The target is a PucR family transcriptional regulator from an Acidimicrobiia bacterium, possibly just one domain of it.

Target sequence: MLGGIIEYDERKDGRLLETLRVYFEANCSQQDAADQLFVHHKTVRYRLTRIEELSGLDLSKHEDRINLDLALKVQSVMDVLAAGV

The binder is an antibody Fv, with each chain numbered sequentially.

Starting design: VH: EVQLVESGGGLVQPGGSLRLSCAASGYTFSSYYMNWVRQAPGKGLEWVGRIEIDVDFAQYSGKFKGRFTISADTSKNTAYLQMNSLRAEDTAVYYCARPRGEFSMGLAVWGQGTLVTVSS VL: DIQMTQSPSSLSASVGDRVTITCRSSQSLLNSDFINYVEWYQQKPGKAPKLLIYKTSRLQSGVPSRFSGSGSGTDFTLTISSLQPEDFATYYCFQSLPNSWTFGQGTKVEIK

Here is the predicted structure of the unmutated complex.
Amino acid sequence: MLGGIIEYDERKDGRLLETLRVYFEANCSQQDAADQLFVHHKTVRYRLTRIEELSGLDLSKHEDRINLDLALKVQSVMDVLAAGV
Amino acid sequence: EVQLVESGGGLVQPGGSLRLSCAASGYTFSSYYMNWVRQAPGKGLEWVGRIEIDVDFAQYSGKFKGRFTISADTSKNTAYLQMNSLRAEDTAVYYCARPRGEFSMGLAVWGQGTLVTVSS
Amino acid sequence: DIQMTQSPSSLSASVGDRVTITCRSSQSLLNSDFINYVEWYQQKPGKAPKLLIYKTSRLQSGVPSRFSGSGSGTDFTLTISSLQPEDFATYYCFQSLPNSWTFGQGTKVEIK
Repeated sequence: MLGGIIEYDERKDGRLLETLRVYFEANCSQQDAADQLFVHHKTVRYRLTRIEELSGLDLSKHEDRINLDLALKVQSVMDVLAAGV
Repeated sequence: EVQLVESGGGLVQPGGSLRLSCAASGYTFSSYYMNWVRQAPGKGLEWVGRIEIDVDFAQYSGKFKGRFTISADTSKNTAYLQMNSLRAEDTAVYYCARPRGEFSMGLAVWGQGTLVTVSS
Repeated sequence: DIQMTQSPSSLSASVGDRVTITCRSSQSLLNSDFINYVEWYQQKPGKAPKLLIYKTSRLQSGVPSRFSGSGSGTDFTLTISSLQPEDFATYYCFQSLPNSWTFGQGTKVEIK
């Protein structure tokens, strides 16, 4: 589910995963996510479109948002354990 | 070949204004951020700000907010740094720099710099 | 804003020495994606800076493998495993959390 996003960020030195986490933390508000990321809201929109392409999910669908946010939360636990915090 | 060339530096009196240019070539200009970084003589690097060119959206280090303005003209493939109310401490070499990729922050491409001297 | 403090401010070393430069941030640089966006730049007199390392430990294309980066949270290190004559330069760390982008003050490396 997150594999394509993580691979893209690694290969292209991207920040799609950062954008997606901030988007969900901002209650799925593109404008609030843009404010937190210090970028224009159209930049968030373009990144989210790229995330949909790489994940095969549709962020306009409630179930897809839930599944993706759950995947992010699982990944967060794994990353915290790996970082030793 | 990707190139960045700064111009417009020179001698200016305190309180004066100056506009620097960064001419870009060899890539799709609007697809990348453009950054301005400065270096006072004998001192370290200091990030000034950046612009998202395609949406005309700039962010600045808090130190320069209100005095400096970053803009771009996509028809000329050129970014600008407008500096107002200049002070002696603004004397520096000013660089423009482009990141590695569209979303990247690593500044992989740099111009050779243009010197701004603020002196009475 | 986040302060980046480099140590030492300068050092002298011989060709072949292992050189270590540290950079400490005023707060954790661990981003929401669990990546520390720390970069290292090399600058020779009269030249523009050159990117060496990005994402704490990733080597930029064309940079010799004697350069390496490490660290997490607040403490970051650039290591030159065997100093070469062309490594005489000033080195800067840089961080790019979304709300603050800052360079360290620099470390000058001189050859004895």

The target's site is mostly helical, with loop residues at D13–G14 and F38–H40. All structures and outcomes here come from computation, and none has been measured.

## Step 1: E52P + K55R

Problem: Heavy-chain E52 touches target V39 and hydrogen-bonds to T43 and the H40 backbone. Light-chain K55 binds target D13 and the D9 backbone. What does heavy-chain E52P + light-chain K55R do?

Solution: Predicted binding is weaker, and no reliable pose emerges. Arginine keeps the charge, whereas proline cannot make glutamate's hydrogen bonds, so E52P is the likelier cause.

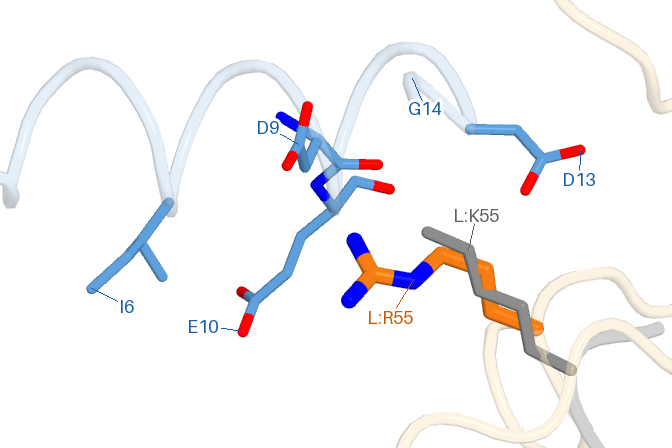
Light-chain K55R near target D9, E10 and D13, with the old side chain gray, the new one orange and target residues blue. Dashes in these pictures mark polar contacts in a single prediction; the text follows the consensus of the predictions, so the two can differ.

## Step 2: E102L + N99P

Problem: Heavy-chain E102 has no steady target contact, and light-chain N99 rests against target F38. How does heavy-chain E102L + light-chain N99P fare?

Solution: The pair is expected to hurt. The model cannot place the antibody with confidence, and the old contacts do not explain why.

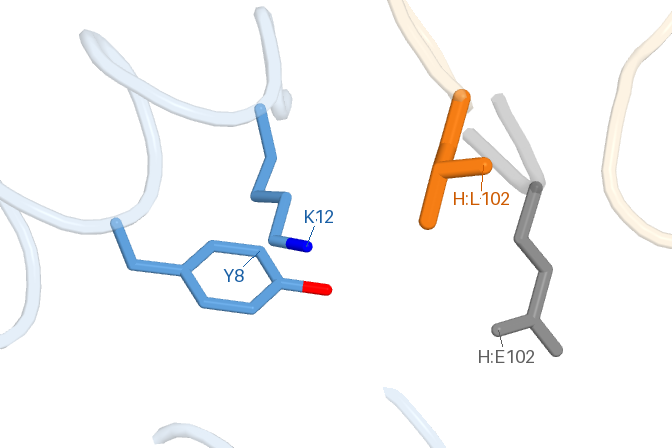
Heavy-chain E102L near target Y8 and K12.

## Step 3: D33T + P98Q

Problem: Light-chain D33 lies against target L17 and E18, and light-chain P98 against target L37. What follows from D33T + P98Q?

Solution: By the model, this variant is less likely to bind, and its pose is uncertain. Either substitution could disturb the fit of its loop.

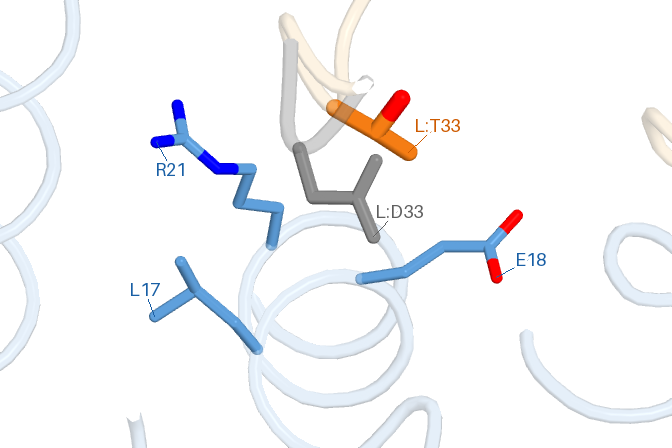
Light-chain D33T beside target L17, E18 and R21.

## Step 4: Y54H + N99Q

Problem: Light-chain framework residue Y54 contacts target D13, and light-chain N99 contacts target F38. What about Y54H + N99Q?

Solution: Predicted binding is about the same, so the start remains the running best. H54 only grazes D13, while Q99 keeps the F38 contact. Heavy-chain M105 gains contact with target R15, but light-chain D33 sits near the like-charged target E18. These shifts may offset each other.

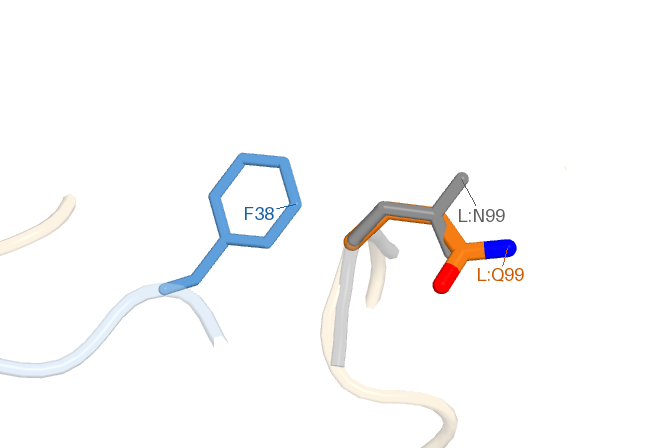
Light-chain N99Q beside target F38.

## Step 5: Y37F + Y54Q

Problem: Light-chain Y37 leans on target R15, and light-chain Y54 on target D13. What does Y37F + Y54Q do?

Solution: The model finds binding less likely and offers no dependable pose. One position loses a hydroxyl and the other an aromatic ring, and either may matter beside these charged residues.

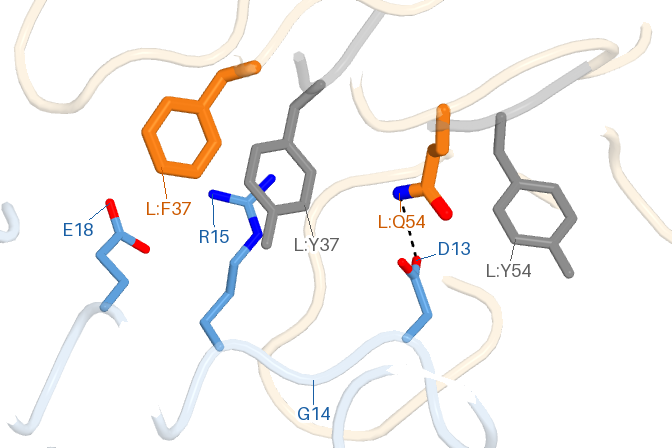
Light-chain Y37F + Y54Q near target D13, R15 and E18.

## Step 6: D54G + Y54G

Problem: Heavy-chain D54 makes no lasting target contact, while light-chain Y54 meets target D13. How does heavy-chain D54G + light-chain Y54G compare?

Solution: Predicted binding weakens, with no settled pose. Glycine removes the surface facing D13 and may loosen either backbone. A ring at light-chain 54 may be useful, given the tolerated histidine, but no variant tests this alone.

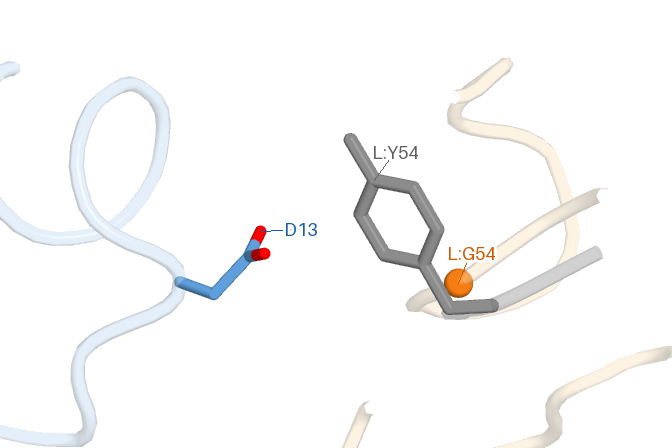
Light-chain Y54G beside target D13.

## Step 7: S104Y + S96G

Problem: Heavy-chain S104 hydrogen-bonds to target D13, and light-chain S96 to target R15. What happens with heavy-chain S104Y + light-chain S96G?

Solution: These substitutions are expected to hurt, and the pose becomes unreliable. Tyrosine may crowd the D13 loop, while glycine gives up a hydroxyl beside R15.

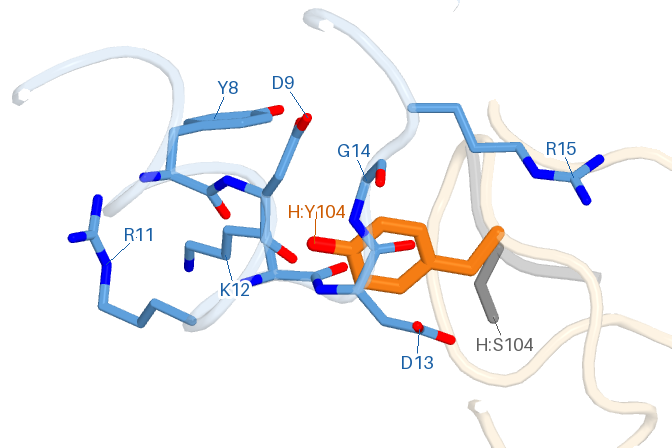
Heavy-chain S104Y, laid onto the earlier design's pose, near target K12, D13 and G14.

## Step 8: F103Q + G106T

Problem: Heavy-chain F103 brushes target Y8, D13, G14, R15 and R47, while heavy-chain G106 has no steady contact. What does F103Q + G106T bring?

Solution: Predicted binding is stronger, and this becomes the running best. Q103 lies against R47 and hydrogen-bonds to it, T106 grazes D13, and light-chain W101 reaches target F38. The heavy-chain R100 salt bridge to D13 and the light-chain K55 bond to target D9 are lost. An amide plausibly suits this polar pocket better than a phenyl ring, though T106 may contribute.

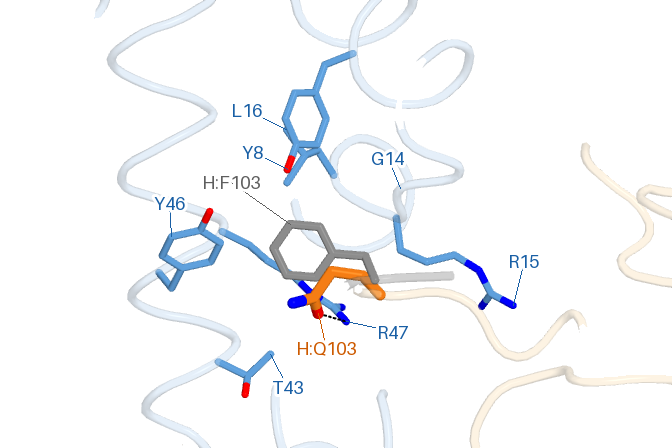
Heavy-chain F103Q among target Y8, G14, R15 and R47.

## Step 9: E102D + P98T

Problem: Heavy-chain E102 now skims target K12, and light-chain P98 rests on target L37. How does heavy-chain E102D + light-chain P98T fare?

Solution: By the model, it is much less likely to bind. The shorter D102 has no steady contact, and T98 only brushes target Q36, L37 and F38, although light-chain K55 regains its bond to target D9. These modest changes hardly explain so large a drop.

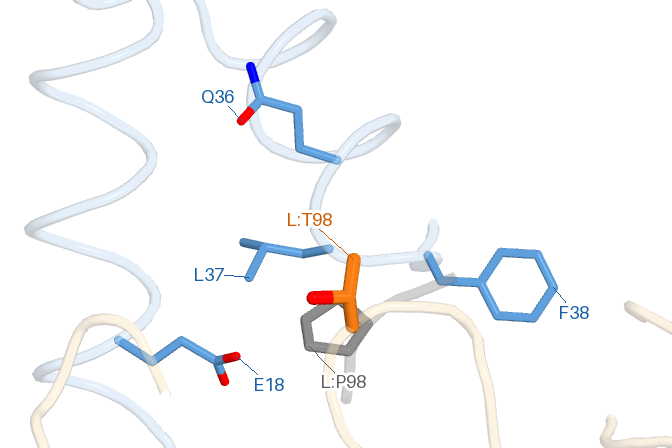
Light-chain P98T near target Q36, L37 and F38.

## Step 10: S32R + N99P

Problem: Light-chain S32 touches target R21 and bonds to it through its own backbone. Light-chain N99 meets target F38. What does S32R + N99P do?

Solution: Predicted binding is essentially unchanged, and the running best stays. R32 keeps the backbone bond, touches target V22, forms a salt bridge with E25 and hydrogen-bonds to Q36. P99 stays against F38, while light-chain P98 shifts from target L37 to F38. The added contacts bring no net gain, for reasons that are unclear.

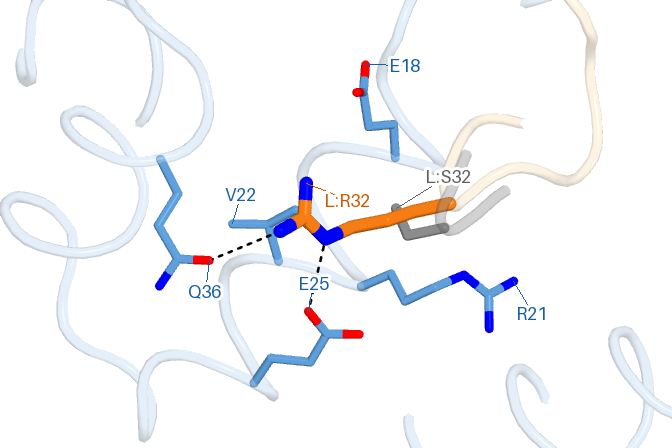
Light-chain S32R near target R21, V22, E25 and Q36.

## Step 11: N31R + N99M

Problem: Light-chain N31 hydrogen-bonds to target E18, and light-chain N99 adjoins target F38. What comes of N31R + N99M?

Solution: The pair is expected to hurt. Yet R31 forms a salt bridge with E18, M99 keeps the F38 contact, and heavy-chain T106 gains a bond to target D13. The contacts do not explain the loss, though immobilizing long, flexible side chains may carry a cost.

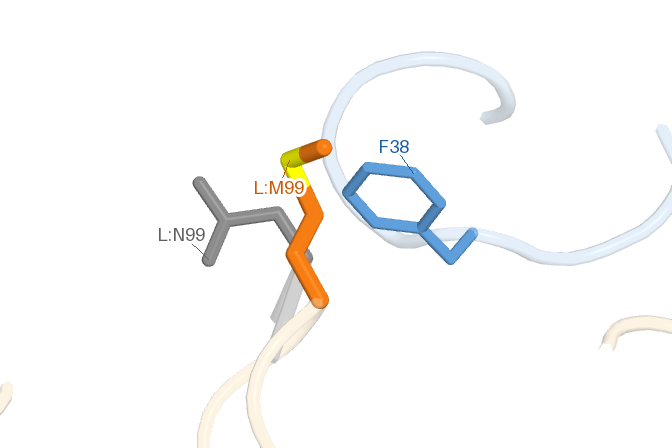
Light-chain N99M beside target F38.

## Step 12: E52T + V55H

Problem: Heavy-chain E52 bonds to target T43 and the H40 backbone, and heavy-chain V55 lies against target H40 and K42. How does E52T + V55H compare?

Solution: Predicted binding is weaker. H55 keeps valine's partners, but T52 makes only glancing contact with T43. Heavy-chain Y33 also loses its bond to target R47, and heavy-chain F57 leaves target V39. Threonine is probably too short to replace glutamate here.

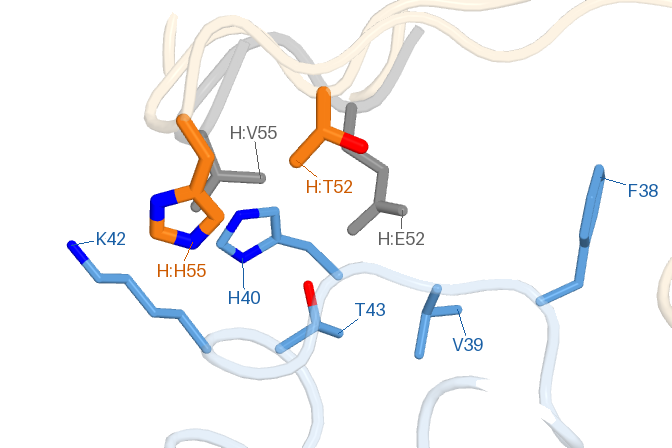
Heavy-chain E52T + V55H near target V39, H40, K42 and T43.

## Step 13: E52K + N99Y

Problem: Heavy-chain E52 engages target V39, H40 and T43, and light-chain N99 touches target F38. What does heavy-chain E52K + light-chain N99Y do?

Solution: The model rates binding far less likely and finds no trustworthy pose. Lysine cannot accept hydrogen bonds as glutamate does, and it brings positive charge toward target K42 and R47. The bulky tyrosine may add to the cost.

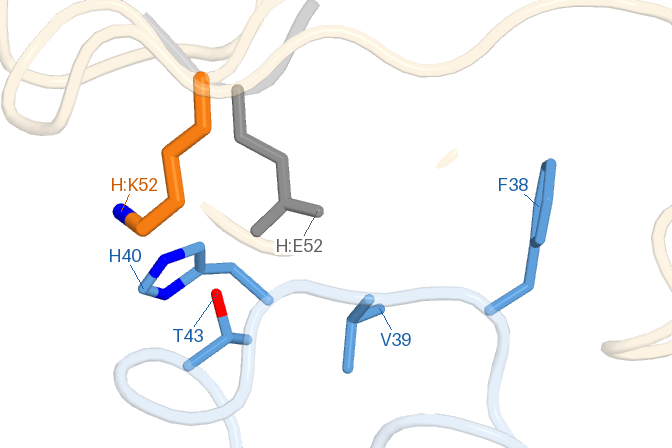
Heavy-chain E52K near target V39, H40 and T43.

## Step 14: P98Q + N99P

Problem: Light-chain P98 contacts target L37, and light-chain N99 contacts target F38. What happens with P98Q + N99P?

Solution: This pair is expected to help and joins the running best. Both new residues lie against F38. Heavy-chain Q103 gains contact with target G14 and a bond to the R15 backbone, while heavy-chain F57 and Q59 and light-chain N31 lose some packing. Moving the proline along may reshape the loop favorably. Both substitutions appeared earlier in losing pairs, so context seems to matter.

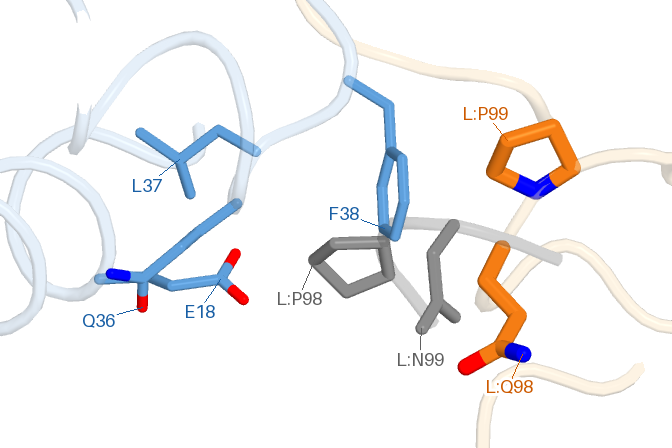
Light-chain P98Q + N99P near target Q36, L37 and F38.

## Step 15: S96Y + P99K

Problem: Light-chain S96 now only grazes target R15, and light-chain P99 sits against target F38. How does S96Y + P99K fare?

Solution: Predicted binding is much weaker. Y96 also merely grazes R15, and K99 still meets F38. Heavy-chain W47 and Q59 gain contact with F38, but heavy-chain Q103 trades target G14 and R15 for a bond to R47, and light-chain F34 loses target V80. Added bulk or the loss of proline may shift the whole fit.

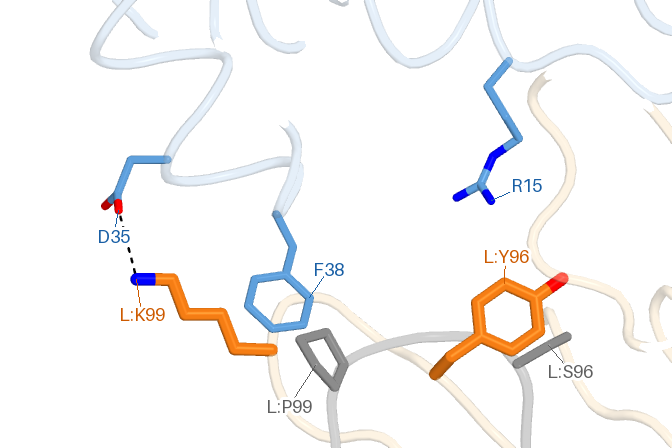
Light-chain S96Y + P99K near target R15 and F38.

## Step 16: S32R + W101L

Problem: Light-chain S32 hydrogen-bonds to target R21, and light-chain W101 now has no steady target contact. What does S32R + W101L do?

Solution: By the model, the variant is more likely to bind, and it becomes the running best. R32 lies along target R21 and V22, pairs with E25 and bonds to Q36, while L101 makes no lasting contact. Heavy-chain F57 and light-chain N31 regain their packing. Arginine made similar contacts without benefit in step 10, so the gain may depend on L101 or the altered neighboring loop.

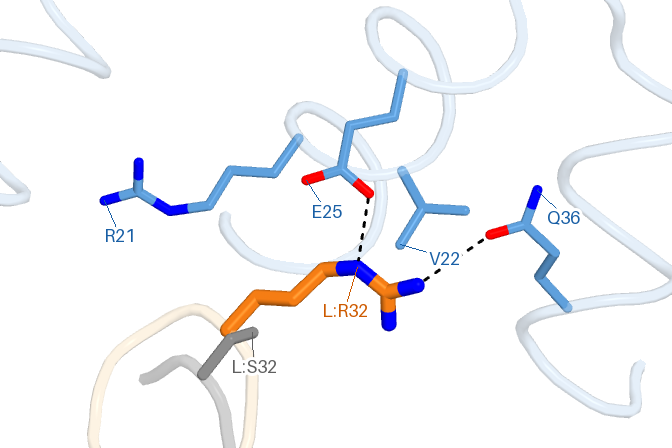
Light-chain S32R beside target R21, V22, E25 and Q36.

## The final design

The best design overall carries heavy-chain F103Q + G106T and light-chain S32R + P98Q + N99P + W101L. Its predicted binding is far stronger than the start's, with a confidently modelled interface.

Final design: VH: EVQLVESGGGLVQPGGSLRLSCAASGYTFSSYYMNWVRQAPGKGLEWVGRIEIDVDFAQYSGKFKGRFTISADTSKNTAYLQMNSLRAEDTAVYYCARPRGEQSMTLAVWGQGTLVTVSS VL: DIQMTQSPSSLSASVGDRVTITCRSSQSLLNRDFINYVEWYQQKPGKAPKLLIYKTSRLQSGVPSRFSGSGSGTDFTLTISSLQPEDFATYYCFQSLQPSLTFGQGTKVEIK

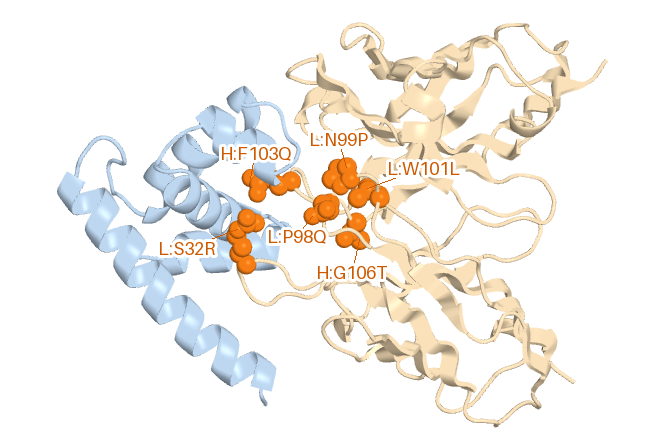
The whole final complex, with the target pale blue, the binder pale orange and side chains that differ from the start as orange spheres.

## What the target wants

The predictions favor polar partners across much of the site, though paired substitutions leave individual credit uncertain. On the heavy chain, they favor glutamate at 52 for target H40 and T43, and glutamine at 103 for target Y8 and the R15–L16 backbone. Target D13 is held by heavy-chain R100 and S104 and light-chain K55. Light-chain R58 pairs with target E10, D33 with target R21, and R32 with target E25.

Packing completes the modelled interface. Light-chain Q98 and P99 cover target F38, F34 meets target S76, D79 and V80, and Y37 lies against target R15. Heavy-chain V55 and F57 cover target V39, H40 and K42.

The predictions argue against replacing heavy-chain E52 or E102, swapping heavy-chain S104 or light-chain S96 for tyrosine, or removing the ring at light-chain 54. An added salt bridge does not by itself ensure stronger predicted binding.